Engineer: The target is an MD-2-related lipid-recognition domain-containing protein from Opisthorchiidae: MRVHLSLLLVTTAFTFLSAMNVDYTLCAPGVPVVSVSVEPCSRLPCKLARGIRTTFRIQFEADDNISDLGRAELYSINWGVAVPFPMNKPEICESVLPKCPLEAGVLYTYTKSTSIPKSHSRMDTTLQWKLRNSAGETLLCVEYPVEIA

The starting design is a 92-residue minibinder: NPEKEYFDNKIKELKEMLKKLKGLPKEKREKFEKMLKDLEKMVDDLFEDLDEFEDEFDKEMAPVMKEMFELLYEKMKELLKEEKEEEKEKNQ

A model of the two together, with the target as the first chain:
Amino acid sequence: MRVHLSLLLVTTAFTFLSAMNVDYTLCAPGVPVVSVSVEPCSRLPCKLARGIRTTFRIQFEADDNISDLGRAELYSINWGVAVPFPMNKPEICESVLPKCPLEAGVLYTYTKSTSIPKSHSRMDTTLQWKLRNSAGETLLCVEYPVEIA
Amino acid sequence: NPEKEYFDNKIKELKEMLKKLKGLPKEKREKFEKMLKDLEKMVDDLFEDLDEFEDEFDKEMAPVMKEMFELLYEKMKELLKEEKEEEKEKNQ
Repeated sequence: MRVHLSLLLVTTAFTFLSAMNVDYTLCAPGVPVVSVSVEPCSRLPCKLARGIRTTFRIQFEADDNISDLGRAELYSINWGVAVPFPMNKPEICESVLPKCPLEAGVLYTYTKSTSIPKSHSRMDTTLQWKLRNSAGETLLCVEYPVEIA
Repeated sequence: NPEKEYFDNKIKELKEMLKKLKGLPKEKREKFEKMLKDLEKMVDDLFEDLDEFEDEFDKEMAPVMKEMFELLYEKMKELLKEEKEEEKEKNQ
């Protein structure tokens, strides 16, 4: 009696997702911003595929005056016109590590993962992130070009 | 499609306004022509048949993209009017 042990090699297409720091511009006074990154992104401007999950990260240093965080906002800016993206769970404290409450001088990472809907137009645009405190004051504002594909 | 025709007619209006700017420098004309191309692409994408308009988030984005078009149309119209006024001042 022969026992054949067939080893099925399941080859999975291993996709390496890489994050890239973007060349951002500050659009308002605020806390120090250390880095802004996008994943996946393999070249600048980042090519954001519609229907694919993209992870946005903003690393910032809390100062002595940060005690109450509010909401994050994301805009698409073209020709000086800002149009808000809809955002689920915009509360910053739901998406920041280390967890709230913030401590002065500590480095925090705001992370948001979302998909750009397929109903969005394919276009070159500028993404603008605003993070606001609970009083609605701007804590940071960063913007950078992207290609939505 | 009557709704698509609405947006196409707005683009046509902007094209006619650009044609009337006879003395526009080449670089500025190319900028406006790119803006028109971007608006045309927005309309094409907005009215493309997509099987993917199934989830609630996709349905929320279509009105946002229509609003973006309207705001960009008004902005380009404003810029073309400013260029027309500059042309009049140069010819005085």

How does it sit on the target?

Analyst: Its second and third helices cover two target stretches, Asn78 to Pro86 and Pro117 to Met123. Binder methionines and leucines supply much of the packing, while binder Asp45 and Asp58 hydrogen-bond to the loop in the second stretch. All structures and binding outcomes here are computed, not measured. Each variant is compared with the template, the best design so far.

Engineer: Rate M65V as positive, negative, or null for affinity.

Analyst: Negative, by prediction. Binder Met65 rests against target His120 and Ser121, whereas valine only grazes that loop, probably for lack of reach. Binder Met61 also loses target His120.

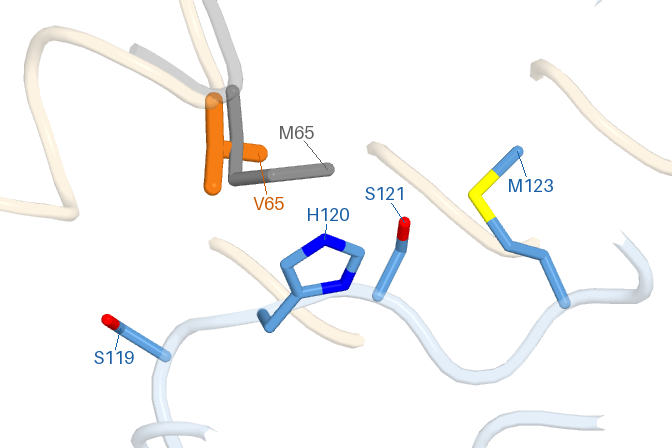
M65V, with the old side chain gray, the new one orange, and target Ser119, His120, Ser121 and Met123 blue. Throughout, dashed lines are the polar contacts of just the one model drawn; a bond that most other predictions lack is treated as absent in the text.

Engineer: What does E52W do to affinity?

Analyst: It is predicted to reduce it sharply. Binder Glu52 has no consistent target contact, and the variant cannot be placed reliably, so contacts don't explain the drop.

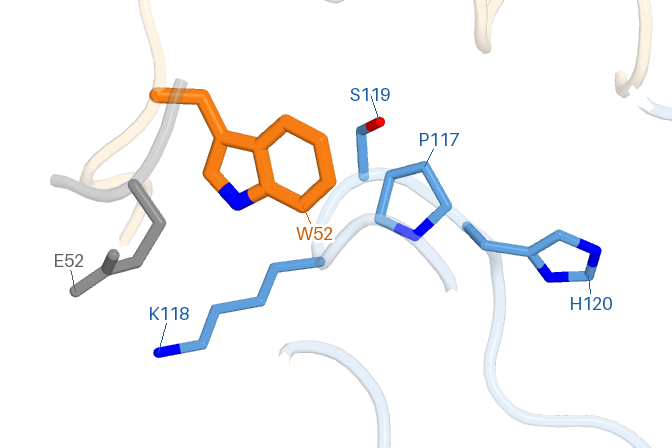
E52W overlaid on the template's pose, near target Pro117 to His120.

Engineer: Does D45I improve binding?

Analyst: No, a predicted regression. Binder Asp45 forms a salt bridge with target Arg122 and hydrogen-bonds to its backbone. Isoleucine touches target Ser119 and Ser121 but can make neither polar interaction, which likely explains the loss.

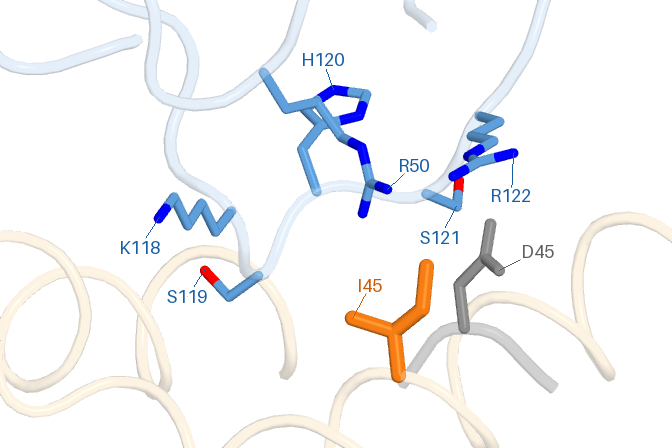
D45I beside target Ser119, Ser121 and Arg122.

Engineer: Rate D38F: helps, hurts, or neutral?

Analyst: Helps, in the model, and this becomes the template. Binder Asp38 only brushes target Trp79, while phenylalanine lies against both Trp79 and Met123. That nonpolar patch plausibly suits a ring better than a carboxylate, which is costly to shield from water.

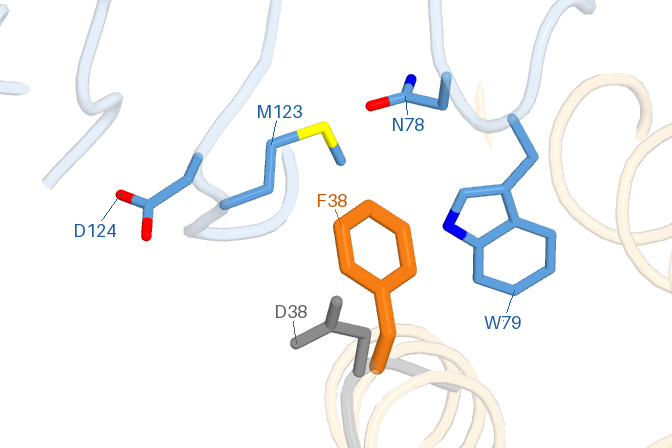
D38F beside target Trp79 and Met123.

Engineer: Is M65W positive, negative, or null?

Analyst: Negative, as computed. Tryptophan gives up target Ser121, gains Phe85 and Pro117, and hydrogen-bonds to Ser119. However, binder Met61 loses target Phe85 and His120, so the bulky ring may be displacing its neighbour.

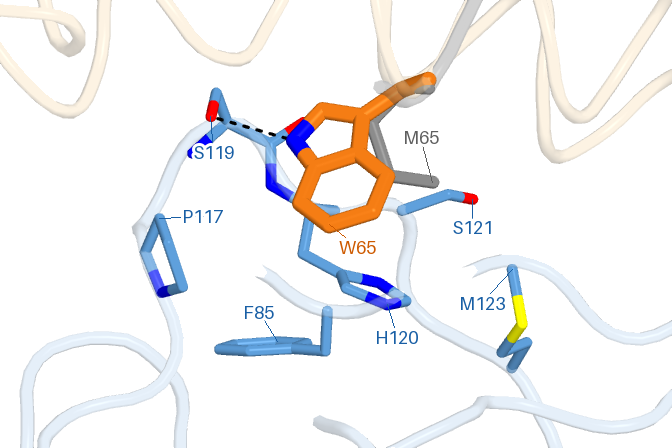
M65W among target Phe85, Pro117, Ser119 and His120.

Engineer: How does M68L affect affinity?

Analyst: Predicted affinity falls steeply. Binder Met68 touches target Val83, Phe85 and Met123, and leucine keeps all but Phe85. Methionine's longer, unbranched chain seems better able to span this patch.

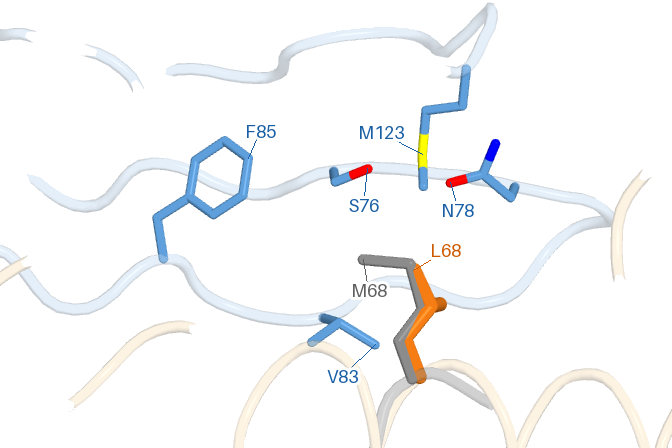
M68L facing target Val83, Phe85 and Met123.

Engineer: Is K84L an improvement?

Analyst: No, modelled binding is neither better nor worse. Neither side chain at this third-helix position engages the target consistently, and the template keeps lysine.

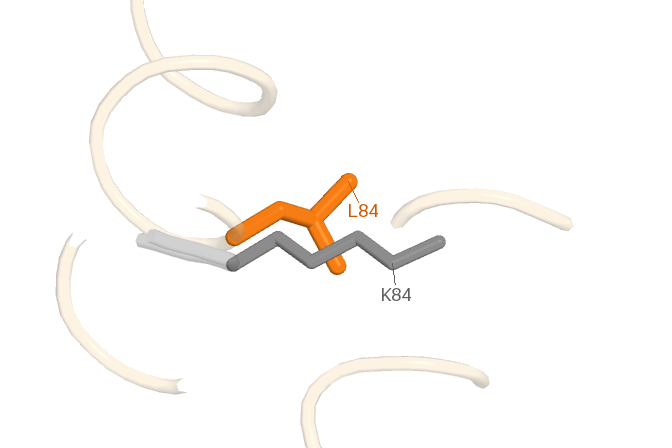
K84L, with no target residue near enough to draw.

Engineer: Does K75Q help, hurt, or do neither?

Analyst: It hurts predicted binding badly. Binder Lys75 leans on target Val81. Glutamine keeps that contact and adds packing on target Trp79 and a hydrogen bond to its backbone. The contacts don't explain the result, though losing a positive charge might matter.

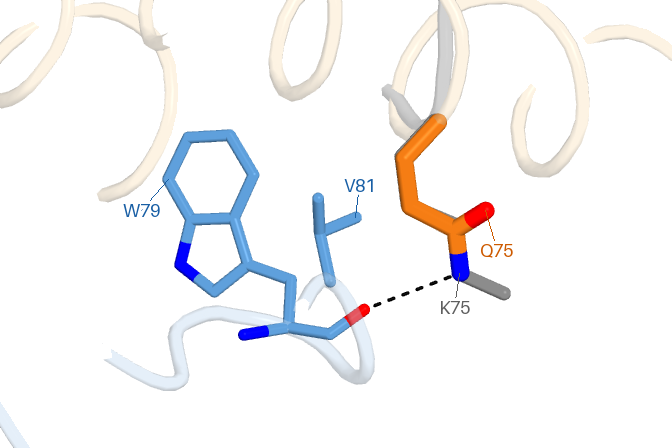
K75Q beside target Trp79 and Val81.

Engineer: Rate M61W as positive, negative, or null.

Analyst: Strongly negative, by prediction. Binder Met61 nestles among target Phe85, Pro117, Ser119 and His120, where the two stretches meet. With tryptophan no reliable binding arrangement emerges, perhaps because the ring is too large.

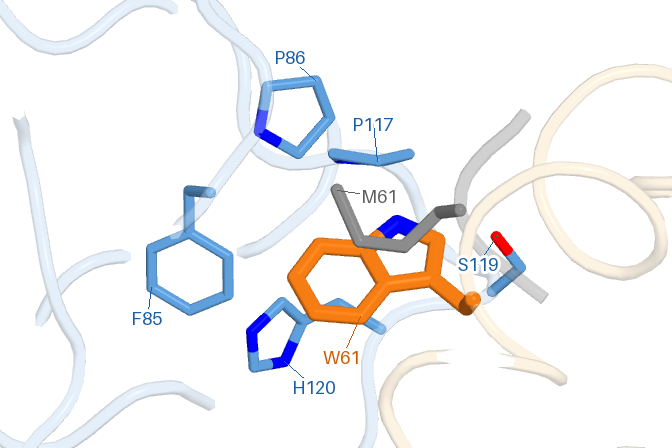
M61W overlaid on the template's pose, with target Phe85, Pro117, Ser119 and His120.

Engineer: What does F53I do to affinity?

Analyst: It leaves computed affinity about the same. Binder Phe53, in a loop, touches target Ser119 in the starting design but has no lasting contact in this template. Nor does isoleucine, and phenylalanine stays.

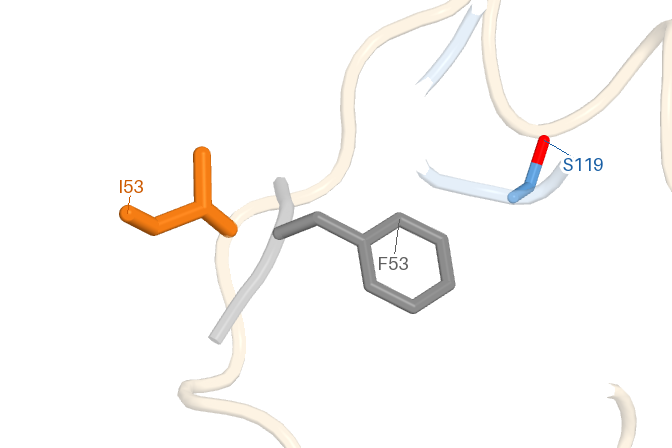
F53I near target Ser119.

Engineer: Does D58P represent an improvement?

Analyst: No, a regression in the model. Binder Asp58 hydrogen-bonds with target Ser119 and the backbone of Lys118. Proline still touches Ser119, but it lacks both a carboxylate and a backbone NH, and the lost bonds are the likely cost.

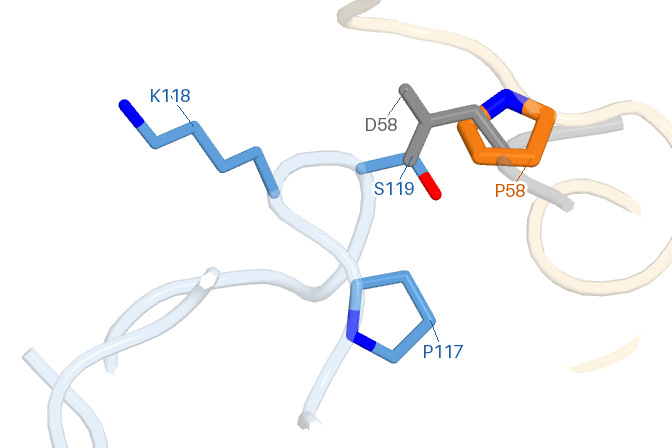
D58P beside target Pro117, Lys118 and Ser119.

Engineer: Rate F57D: helps, hurts, or neutral?

Analyst: Helps, by prediction, and the swap joins the template. Both side chains touch target Pro117, and binder Phe53 now meets target Lys118. A negative charge near that lysine may be favorable, although no salt bridge appears.

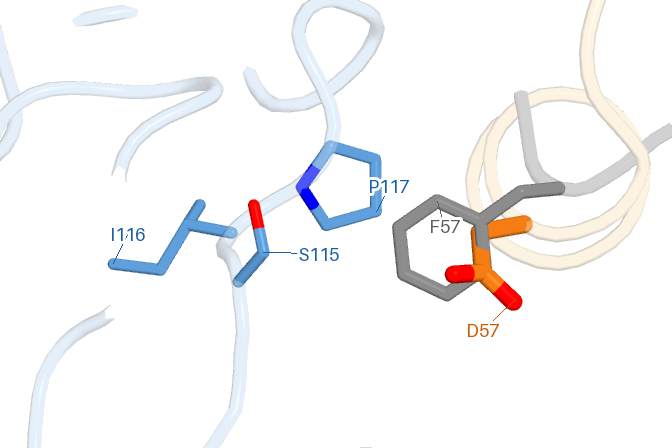
F57D beside target Ser115, Ile116 and Pro117.

Engineer: Is P63E positive, negative, or null?

Analyst: Positive, as modelled, so it is carried forward too. Neither residue holds a target contact. Elsewhere, binder Met61 gains target Ser119 and binder Asp57 loses target Pro117. Proline disrupts helical hydrogen bonding, so replacing it may steady the third helix.

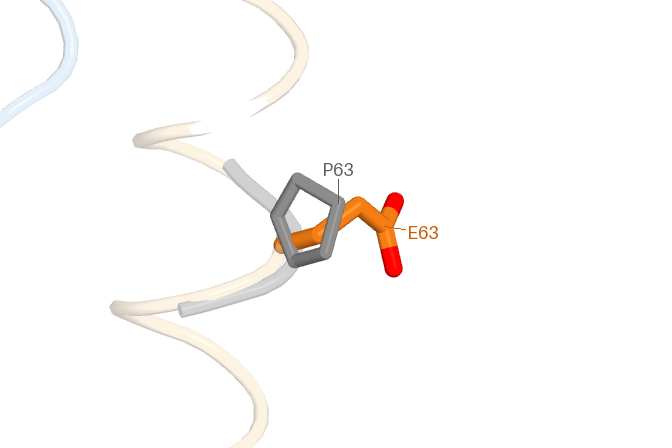
P63E, with no target residue within drawing range.

Engineer: What happens to affinity with L71W?

Analyst: It is expected to drop a long way. Either side chain touches target Val81, but other contacts vanish: binder Leu39 with target Trp79, binder Met42 with target Met123, and a bond from binder Asp58 to the target's Ser119 backbone. The larger ring may shift how the whole binder sits.

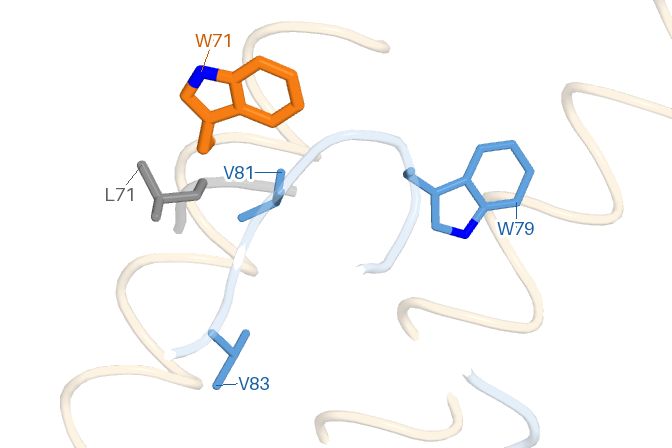
L71W beside target Trp79, Val81 and Val83.

Engineer: Does F38Q improve binding?

Analyst: No, predicted binding is about level, and phenylalanine stays. Glutamine loses target Met123 but still lies against Trp79 and adds a hydrogen bond to it. The earlier gain here may therefore come from engaging that tryptophan or removing aspartate's charge, with no ring required.

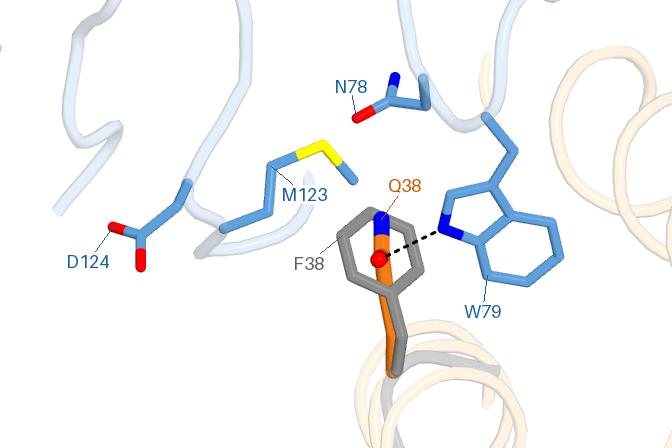
F38Q beside target Trp79 and Met123.

Engineer: On the current template, does M61W help, hurt, or do neither?

Analyst: It again hurts severely in the prediction. Binder Met61 has the same partners as before, and the variant again finds no dependable placement. The intervening swaps apparently make no room for tryptophan.

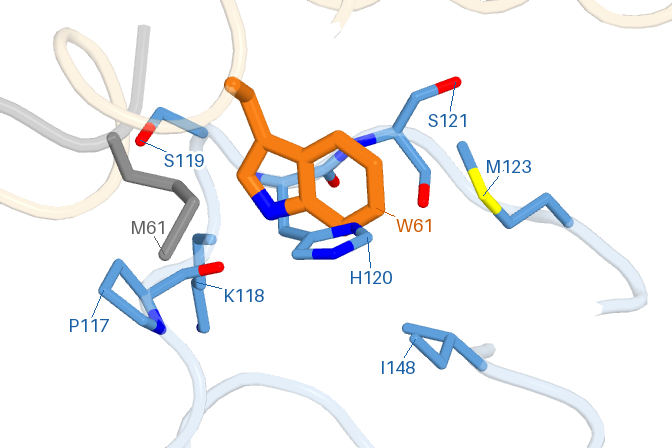
M61W overlaid on the current template's pose, near target Pro117 to Ser121.

Engineer: Rate M68V as positive, negative, or null.

Analyst: Strongly negative, as computed. Valine keeps target Val83 and picks up Val81, but loses Phe85 and Met123. Other contacts rearrange, and a new salt bridge from binder Glu48 to target Arg122 does not rescue the variant. As with leucine, a shorter, branched chain seems unable to reach across the patch.

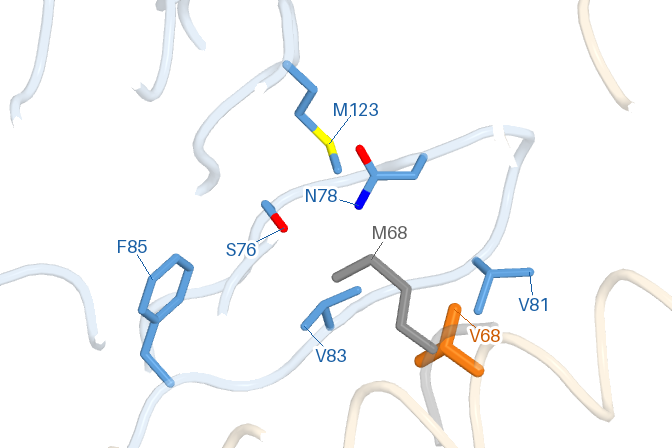
M68V facing target Val81, Val83, Phe85 and Met123.

Engineer: Which design comes out best overall?

Analyst: D38F/F57D/P63E, predicted to bind far better than the start, with a confidently modelled interface: NPEKEYFDNKIKELKEMLKKLKGLPKEKREKFEKMLKFLEKMVDDLFEDLDEFEDEDDKEMAEVMKEMFELLYEKMKELLKEEKEEEKEKNQ

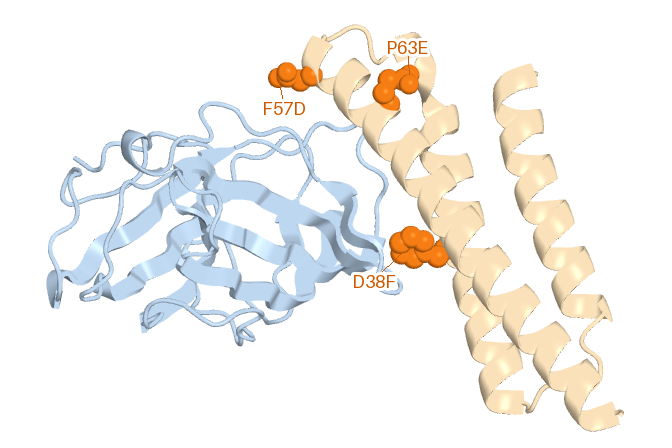
The final complex, with the target pale blue, the binder pale orange and the D38F/F57D/P63E side chains as orange spheres.

Engineer: So what does this target want from a binder?

Analyst: The predictions favor flexible, nonpolar methionines at binder positions 61, 65 and 68, around target Phe85, His120 and Met123. They favor aspartates at binder 45 and 58, bonding to the target loop from Lys118 to Arg122. Binder 38 does well with phenylalanine or glutamine against target Trp79, and binder Leu71 and Lys75 are best kept beside target Val81. Aspartate is preferred to phenylalanine at binder 57, and glutamate to proline at 63.

On the binder, the predictions argue against tryptophan at 52, 61, 65 or 71, shorter branched chains at 65 or 68, glutamine at 75, and giving up the hydrogen bonds at 45 or 58. Extra contacts at one position are not enough to raise predicted affinity, so each swap needs judging across the whole interface.